The target is a homeodomain phBC6A51-type domain-containing protein from Dysgonomonas.

Target sequence: MKYTNKTATRIIEMIEQDLFGVSEICKIVNINPKTFYHWKKTRPEFNEAVDNAITLREETLVASARIGLKQLLEGYVQKIIEH

Starting antibody Fv, with heavy (HC) and light (LC) chains each numbered sequentially: VH: EVQLQQSGAELVKPGASVKLSCTASGFLLTRIILHWVKQRPEQGLEWIGRIHPRSGPTKYDPKFQGKATITADTSSNTAYLQLSSLTSEDTAVYYCARDYHLTYWGQGTTLTVSS VL: DIVLTQSQKFMSTSVGDRVSVTCKASQNVLFFLAWYQQKPGQSPKALIYSSDRRESGVPDRFTGSGSGTDFTLTISNVQSEDLAEYFCQQSLSMLYTFGGGTKLEIK

Backbone model:
């Protein structure tokens, strides 16, 4: 399976959208999951973009799924510090 | 109508701090990523950092670590850029911009640091 | 840091012409490159994202192309209102960087 900027970009965009896991993304773009991890290891731009996309996805997930819990914990810690 | 309305021009002394604001109209700040960008005529555009206003996470260019602090107040739909220990190098136009690829920009705030 | 180089700082053209603004990245940025237009006295305006995708409301005469390290913004049928500075910007990295800009003059 051949690495191209187009395929790499498409994979990164799907990670950012948080709609699919790695195995599903690999099926959509017709690559083996082993190929995905090989590219992450051997292609610096792919590695950086995957890590950036995961970070963005995690920040978005916290915002949409767990924002209330995070804010509550921060408020509780602040109250403890003030006492 | 989608707008990012920035606070007015500032004239400040070296060593002081300043807090610039960027207020969203026509959308909720909690639905976007907000960035701050510095512009000087000879140095061009420099990305300062970003915030996810809903949950609070920030990222900064290392050059602005310790200089810039980005915050947001979701109740007022406003983001802020605080700049500390001001020097003449901080004289610039500062823009806020929204979304991953900076789709909308505010009108800019001129900061002049002069003794 | 990913350095974006716009080798032509100034370009001069005429209404109706076709002009190409180039941007070279110091490393592969895939398709994660955007173009902005800044007219005198105004804030930047987004034109192109993801190398070749036009922002809403941007005229068809603005086209982007390229991937990896070499990118081009092409303005076909140049109009007098296209007098501006054009910047590229990369988002492959969390640390966004901009090109130095290209000022387009219209004769």
């Amino acid at each position: 399976m051949k690495y191209t900027n187009k395929t790499a970009t498409r994979i990164i965009e799907m990670i950012e959208q948080d709609l699919f896991g790695v195995s599903e993304i690999c099926k959509i773009v017709n690559i083996n999951p082993k190929t995905f991890y090989h590219w992450k290891k051997t292609r610096p731009e792919f590695n950086e973009a995957v890590d950036n996309a995961i970070t963005l996805r995690e920040e978005t997930l916290v915002a949409s799924a767990r924002i209330g819990l995070k804010q509550l914990l921060e408020g509780y810690v602040q109250k403890i510090i003030e006492h | 109508e989608v707008q990012l309305q920035q606070s007015g021009a500032e004239l400040v002394k070296p060593g002081a701090s300043v807090k610039l604001s960027c207020t969203a109209s026509g959308f909720l700040l909690t639905r976007i990523i907000l960035h701050w960008v510095k512009q000087r005529p000879e140095q061009g555009l420099e990305w300062i950092g970003r915030i996810h206003p809903r949950s609070g996470p920030t990222k900064y260019d290392p050059k602005f670590q310790g200089k810039a602090t980005i915050t947001a107040d979701t109740s007022s739909n406003t983001a802020y850029l605080q700049l500390s220990s001001l020097t003449s190098e901080d004289t610039a136009v500062y823009y806020c911009a929204r979304d991953y690829h900076l789709t909308y920009w505010g009108q800019g705030t001129t900061l002049t640091v002069s003794s | 840091d990913i350095v974006l180089t716009q080798s032509q700082k100034f370009m001069s053209t005429s209404v109706g012409d076709r002009v190409s603004v180039t941007c070279k990245a110091s490393q592969n940025v895939l398709f994660f490159l955007a173009w902005y237009q800044q007219k005198p006295g105004q804030s930047p305006k987004a034109l192109i994202y993801s190398s070749d995708r036009r922002e809403s409301g941007v005229p068809d005469r603005f086209t982007g192309s390229g991937s990896g390290t070499d990118f081009t913004l092409t303005i076909s049928n140049v109009q007098s209102e296209d007098l501006a500075e054009y910047f590229c910007q990369q988002s492959l990295s969390m640390l966004y960087t901009f090109g130095g800009g290209t000022k387009l003059e219209i004769k």

Every structure here is predicted, and every binding outcome is computed from those structures rather than measured.

## Variant 1

What happens with HC His52 to Leu, LC Leu30 to Phe and LC Phe32 to Leu? His52 hydrogen-bonds to target Glu59, Leu30 rests against target Asn5, Ala8 and Glu45, and Phe32 against target Thr9 and Ile12.

Result: Predicted affinity falls sharply, and no reliable complex emerges. Leucine cannot make the histidine's hydrogen bond, but any of the changes could be responsible.

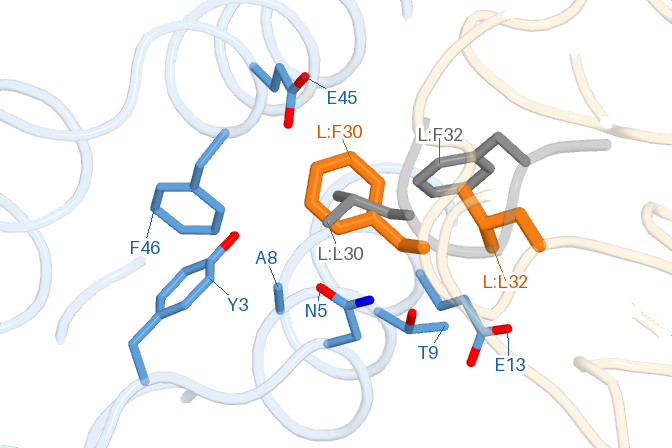
LC Leu30 to Phe and Phe32 to Leu near target Asn5, Ala8 and Thr9, with old side chains gray, new ones orange and target residues blue. The close-ups each come from a single predicted structure, whose polar contacts are dashed; only those that persist from model to model count as bonds in the text.

## Variant 2

How does LC Leu30 to Phe fare with LC Phe31 to Thr and LC Met94 to His? Phe31 lies along target Asn5, Lys6 and Thr9, and Met94 meets target Asn52 and Thr55.

Result: Predicted affinity is much lower. Phe30 reaches target Ile12, Phe46 and Ala49, Thr31 hydrogen-bonds to target Thr9, and His94 moves to target Leu56. The antibody shifts, perhaps to accommodate the ring, and HC Arg50 and His52 lose their bonds to target Glu59.

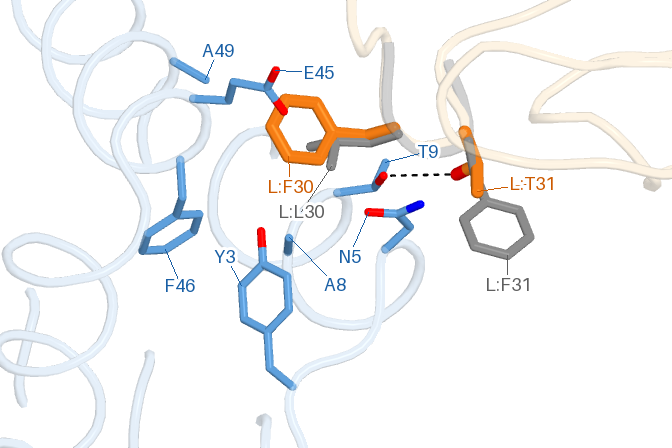
LC Leu30 to Phe and Phe31 to Thr near target Ala8, Thr9 and Phe46, with the old binder overlaid on the new pose.

## Variant 3

What about LC Phe31 to Asn, LC Arg53 to Lys and LC Leu92 to Phe? Phe31 covers target Asn5, Lys6 and Thr9, Arg53 forms a salt bridge with target Glu13, and Leu92 touches target Glu45 and Ala49.

Result: Predicted affinity falls steeply. Phe92 adds target Glu48, but Asn31 keeps only target Thr9 and Lys53 hardly reaches Glu13. Although LC Ser50 picks up Glu13, the lost packing and salt bridge probably matter more.

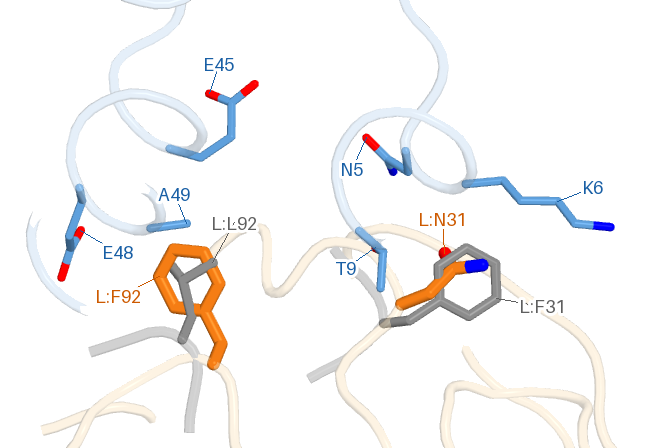
LC Leu92 to Phe and Phe31 to Asn near target Thr9, Glu45 and Glu48.

## Variant 4

What follows from LC Leu30 to Trp and LC Phe31 to Leu? These neighbors both touch target Asn5, with Leu30 also on target Ala8 and Glu45, and Phe31 on target Lys6 and Thr9.

Result: There is a large fall in predicted affinity, and the binding position is uncertain. Tryptophan may be too bulky here, though its effect is not isolated.

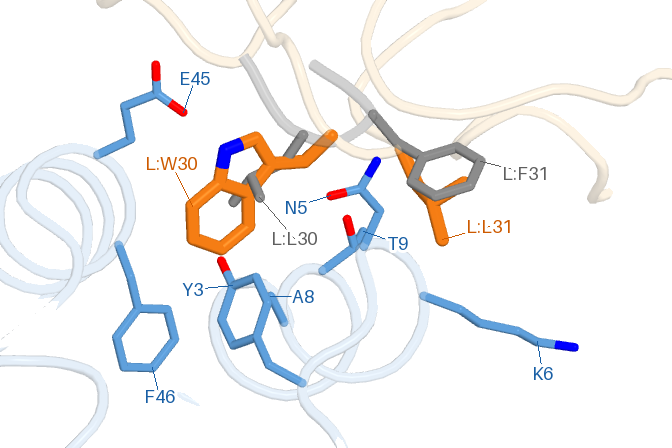
LC Leu30 to Trp and Phe31 to Leu near target Asn5, Ala8 and Thr9.

## Variant 5

What do LC Phe32 to Met and LC Leu92 to Lys do? Phe32 sits on target Thr9 and Ile12, and Leu92 on target Glu45 and Ala49.

Result: Predicted affinity is far lower, with no dependable model of the complex. Despite the nearby glutamates, position 92 may need nonpolar packing more than charge. Losing the ring at 32 could also contribute.

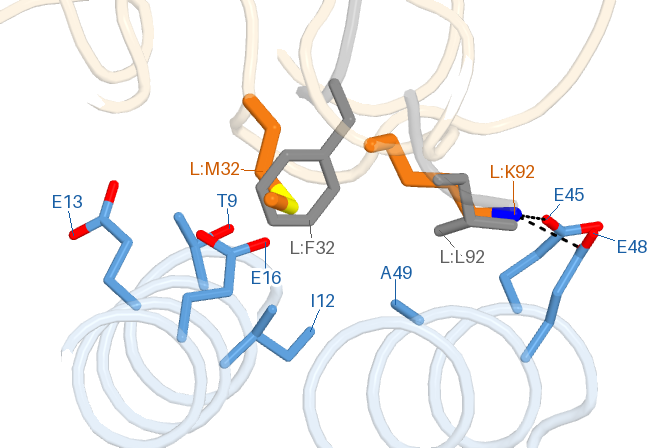
LC Leu92 to Lys and Phe32 to Met near target Ile12, Glu45 and Ala49.

## Variant 6

Where do HC Arg50 to Tyr, HC His52 to Thr and LC Leu30 to Gly lead? Arg50 and His52 both bond to target Glu59, while Leu30 contacts target Asn5, Ala8 and Glu45.

Result: Predicted affinity falls a long way, and the antibody finds no convincing placement. Removing a positive charge and the leucine side chain plausibly weakens separate parts of the interface at once.

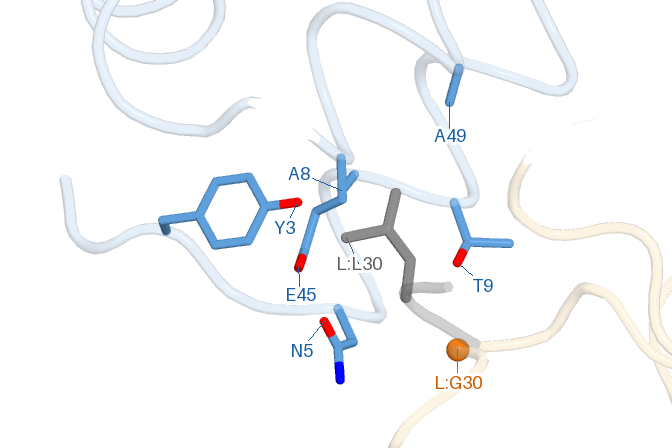
LC Leu30 to Gly near target Asn5, Ala8 and Glu45.

## Variant 7

What comes of HC His52 to Asn, HC Tyr100 to Leu and LC Phe31 to Met? His52 bonds to target Glu59, Tyr100 hydrogen-bonds to target Glu16 and touches Leu56, and Phe31 spans target Asn5, Lys6 and Thr9.

Result: Predicted affinity rises, and this becomes the parent sequence. In a shifted pose, Leu100 keeps target Leu56 and Met31 keeps target Lys6 and Thr9, while LC Ser50 gains a hydrogen bond to target Glu13. Yet Asn52 only grazes Glu59, and the HC Arg50 salt bridge and the Glu16 bond disappear, so the contacts do not readily explain the gain.

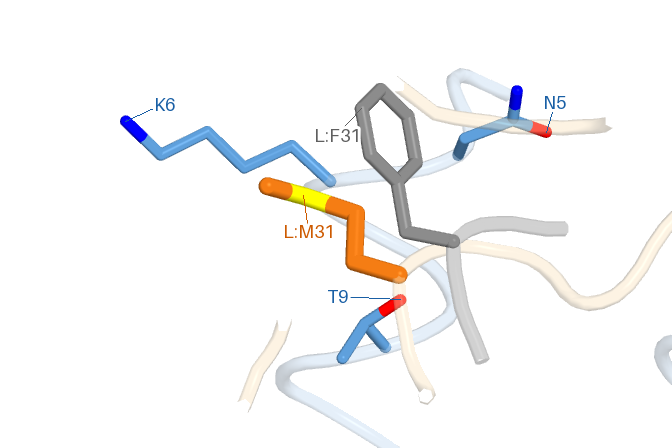
LC Phe31 to Met beside target Asn5, Lys6 and Thr9.

## Variant 8

How does the new parent sequence respond to HC Arg54 to Trp and LC Leu30 to Pro? Arg54 leans on target Ile67, and Leu30 still meets target Asn5, Ala8 and Glu45.

Result: Predicted affinity is much lower, and no trustworthy pose appears. Proline may distort the LC loop, or tryptophan may crowd the HC contact.

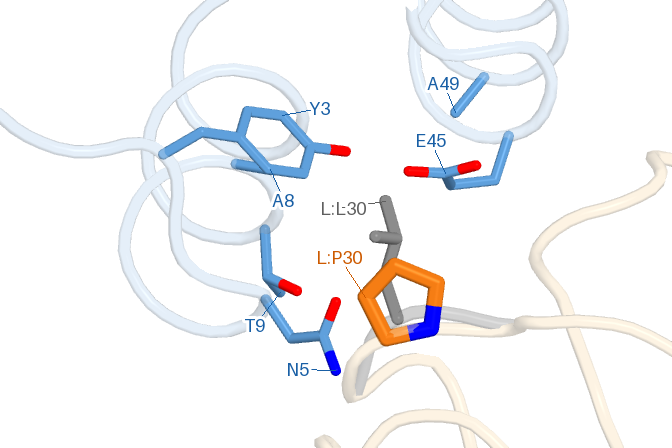
LC Leu30 to Pro near target Asn5, Ala8 and Glu45, with the variant overlaid on the earlier design's pose.

## Variant 9

What happens with HC Thr103 to Tyr, LC Leu92 to Phe and LC Met94 to Leu? Thr103 has no consistent target contact, Leu92 touches target Ala49, and Met94 touches target Asn52.

Result: Predicted affinity is about unchanged, so the parent sequence stays. Phe92 extends to target Glu45 and Glu48, Leu94 adds target Thr55, and Tyr103 makes no lasting contact. LC Asn28 loses its hydrogen bond to target Asn5, which may offset the added packing.

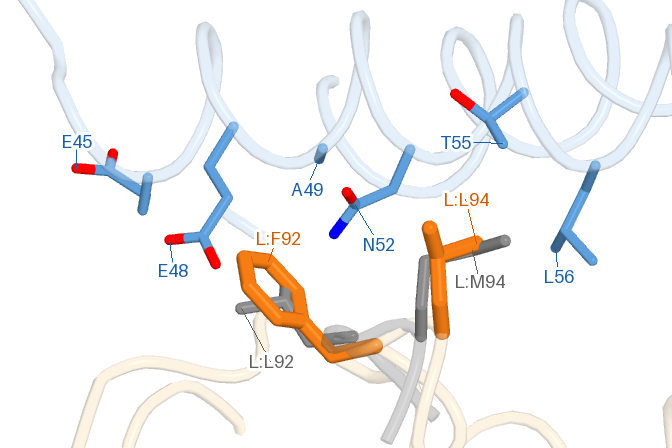
LC Leu92 to Phe and Met94 to Leu near target Glu48, Ala49 and Asn52.

## Variant 10

And LC Leu92 to Phe with HC His101 to Arg and LC Val29 to Ile? Of the old residues, only Leu92 consistently contacts the target, at Ala49 and through a backbone hydrogen bond to Asn52.

Result: Predicted affinity is higher, and all three changes join the parent sequence. Phe92 covers target Glu45, Glu48 and Ala49, and HC Arg50 regains its salt bridge with target Glu59. The ring made the same contacts in variant 9 without a net gain, so Arg101 or Ile29 may help indirectly, although neither settles against the target.

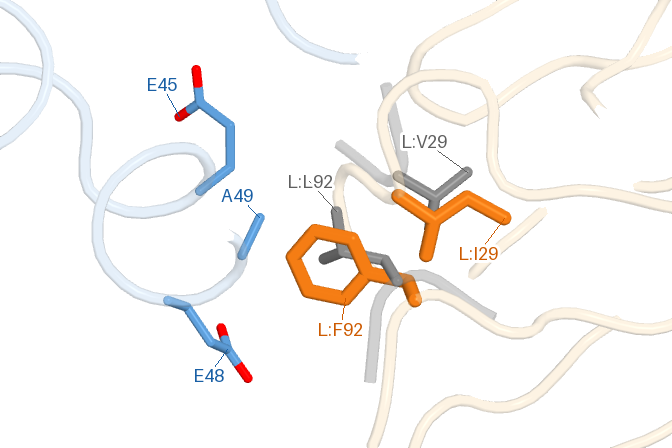
LC Leu92 to Phe and Val29 to Ile, shown with target Glu45, Glu48 and Ala49.

## Variant 11

What do LC Asn28 to Tyr and LC Met94 to Ser bring? Asn28 touches target Glu45, and Met94 now spans target Asn52, Thr55 and Leu56.

Result: Predicted affinity falls sharply. Tyr28 hydrogen-bonds to target Asn5 and new salt bridges form elsewhere, but Ser94 loses touch with the target, and LC Leu30 and Phe92 leave Glu45. The polar gains apparently cannot replace the packing.

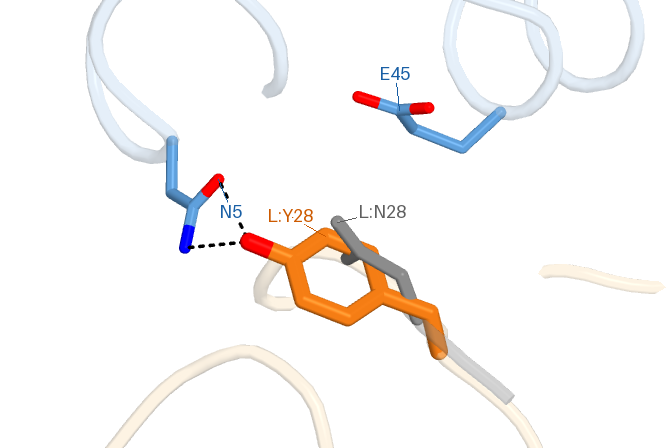
LC Asn28 to Tyr near target Asn5 and Glu45.

## Variant 12

How do LC Ser50 to Thr and LC Met94 to Leu compare with the parent sequence? Ser50 hydrogen-bonds to target Glu13, and Met94 lies against target Asn52, Thr55 and Leu56.

Result: Predicted affinity rises, and both changes enter the parent sequence. Each new residue keeps the same partners. Branched, less flexible side chains might hold those contacts better, but Leu94 was also in the neutral variant 9 and cannot take the credit alone.

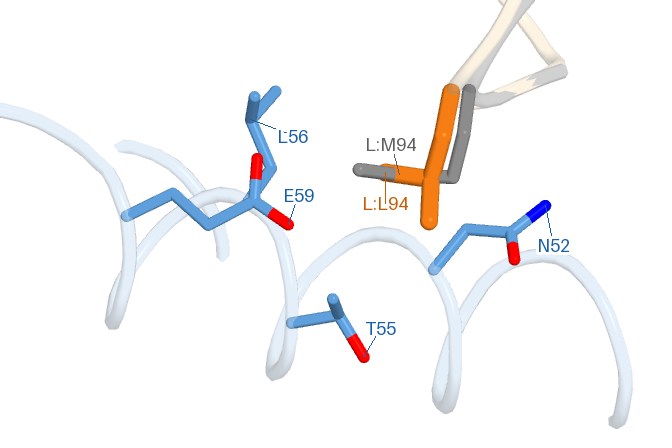
LC Met94 to Leu beside target Asn52, Thr55 and Leu56.

## Variant 13

What about LC Met31 to Tyr and LC Phe32 to Leu? Met31 contacts target Asn5, Lys6 and Thr9, and Phe32 covers target Thr9, Ile12 and Glu13.

Result: Predicted affinity is lower. Tyr31 preserves the methionine's contacts, whereas Leu32 retains only Thr9, and LC Leu30 slips off target Glu45. The likelier cause is that leucine covers less of the helix than the ring does.

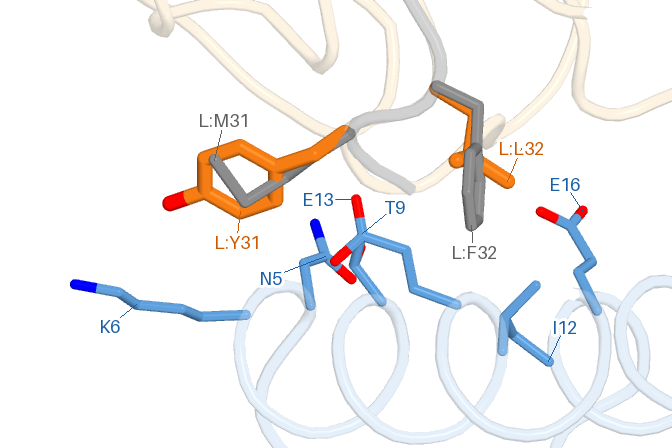
LC Met31 to Tyr and Phe32 to Leu near target Thr9, Ile12 and Glu13.

## Variant 14

What follows from LC Leu30 to Tyr, LC Phe32 to Ser and LC Phe92 to Glu? The old residues touch, respectively, the target patches around Ala8, Ile12 and Ala49.

Result: Predicted affinity falls steeply, leaving no credible binding pose. Serine gives up a broad nonpolar surface, and Glu92 would probably be repelled by target Glu45 and Glu48.

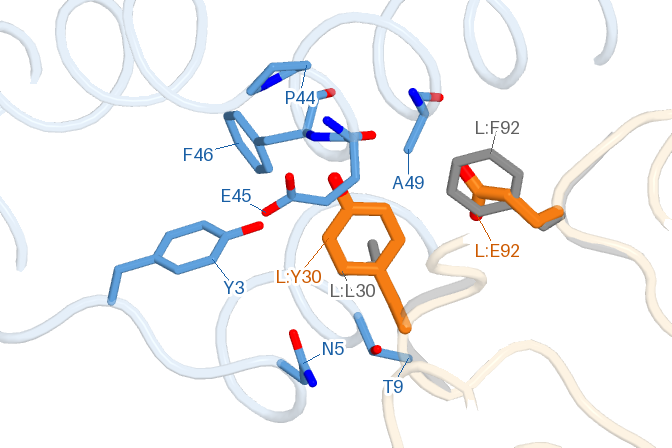
LC Leu30 to Tyr and Phe92 to Glu near target Asn5, Glu45 and Ala49, with the variant overlaid on the earlier design's pose.

## Variant 15

What comes of HC Arg31 to Asn, HC Arg50 to Pro and LC Leu30 to Trp? Arg31 has no regular target partner, Arg50 pairs with target Glu59, and Leu30 sits by target Asn5, Ala8 and Glu45.

Result: Predicted affinity is far lower, and the complex cannot be modelled reliably. Proline cannot form the salt bridge, and tryptophan may again be too large.

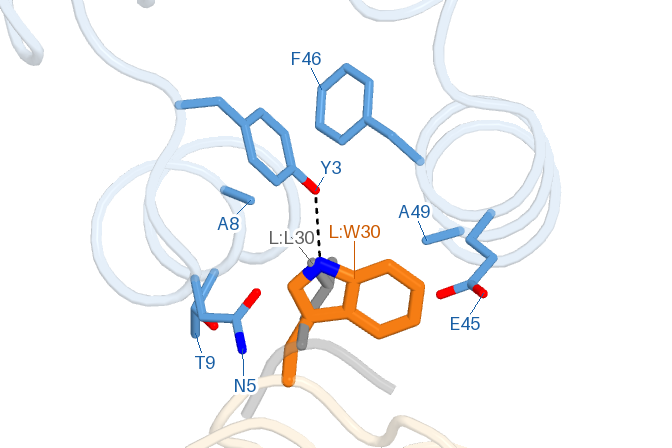
LC Leu30 to Trp near target Ala8, Glu45 and Phe46.

## What this target wants

The best design is variant 12, with far higher predicted affinity than the start and a confidently modelled interface. It carries HC Asn52, Leu100 and Arg101, and LC Ile29, Met31, Thr50, Phe92 and Leu94.

Final sequence: VH: EVQLQQSGAELVKPGASVKLSCTASGFLLTRIILHWVKQRPEQGLEWIGRINPRSGPTKYDPKFQGKATITADTSSNTAYLQLSSLTSEDTAVYYCARDLRLTYWGQGTTLTVSS VL: DIVLTQSQKFMSTSVGDRVSVTCKASQNILMFLAWYQQKPGQSPKALIYTSDRRESGVPDRFTGSGSGTDFTLTISNVQSEDLAEYFCQQSFSLLYTFGGGTKLEIK

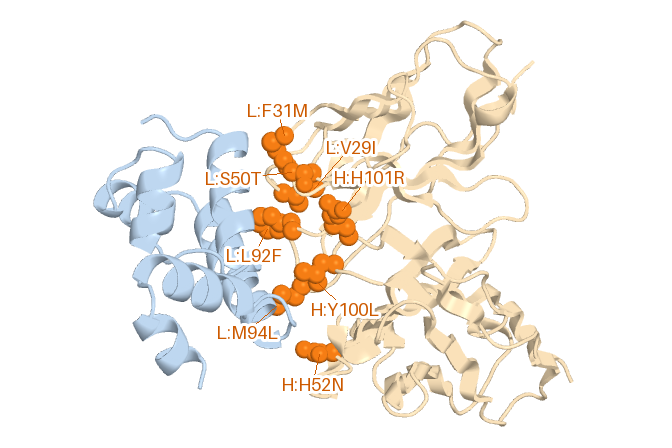
The final complex, with the target pale blue, the binder pale orange and side chains that differ from the start as orange spheres.

The predictions favor nonpolar side chains laid along the target's helices, mostly from the LC. That means leucine at LC 30 beside target Ala8, methionine at LC 31 over target Lys6 and Thr9, and phenylalanine at LC 32 over target Ile12. Further along, they favor phenylalanine at LC 92 on target Glu45, Glu48 and Ala49, and leucines at LC 94 and HC 100 against target Leu56.

The target's glutamates take polar partners in the final model. LC Thr50 and Arg53 bond to Glu13, while HC Arg50 pairs with Glu59 and HC Asn52 hydrogen-bonds to its backbone.

The predictions argue against replacing LC Leu30 or Phe32, putting a charge at LC 92, or using small polar residues at LC 31 or 94. Because changes always came in groups, these are patterns rather than isolated effects. Across them, new polar bonds do not appear to make up for lost packing.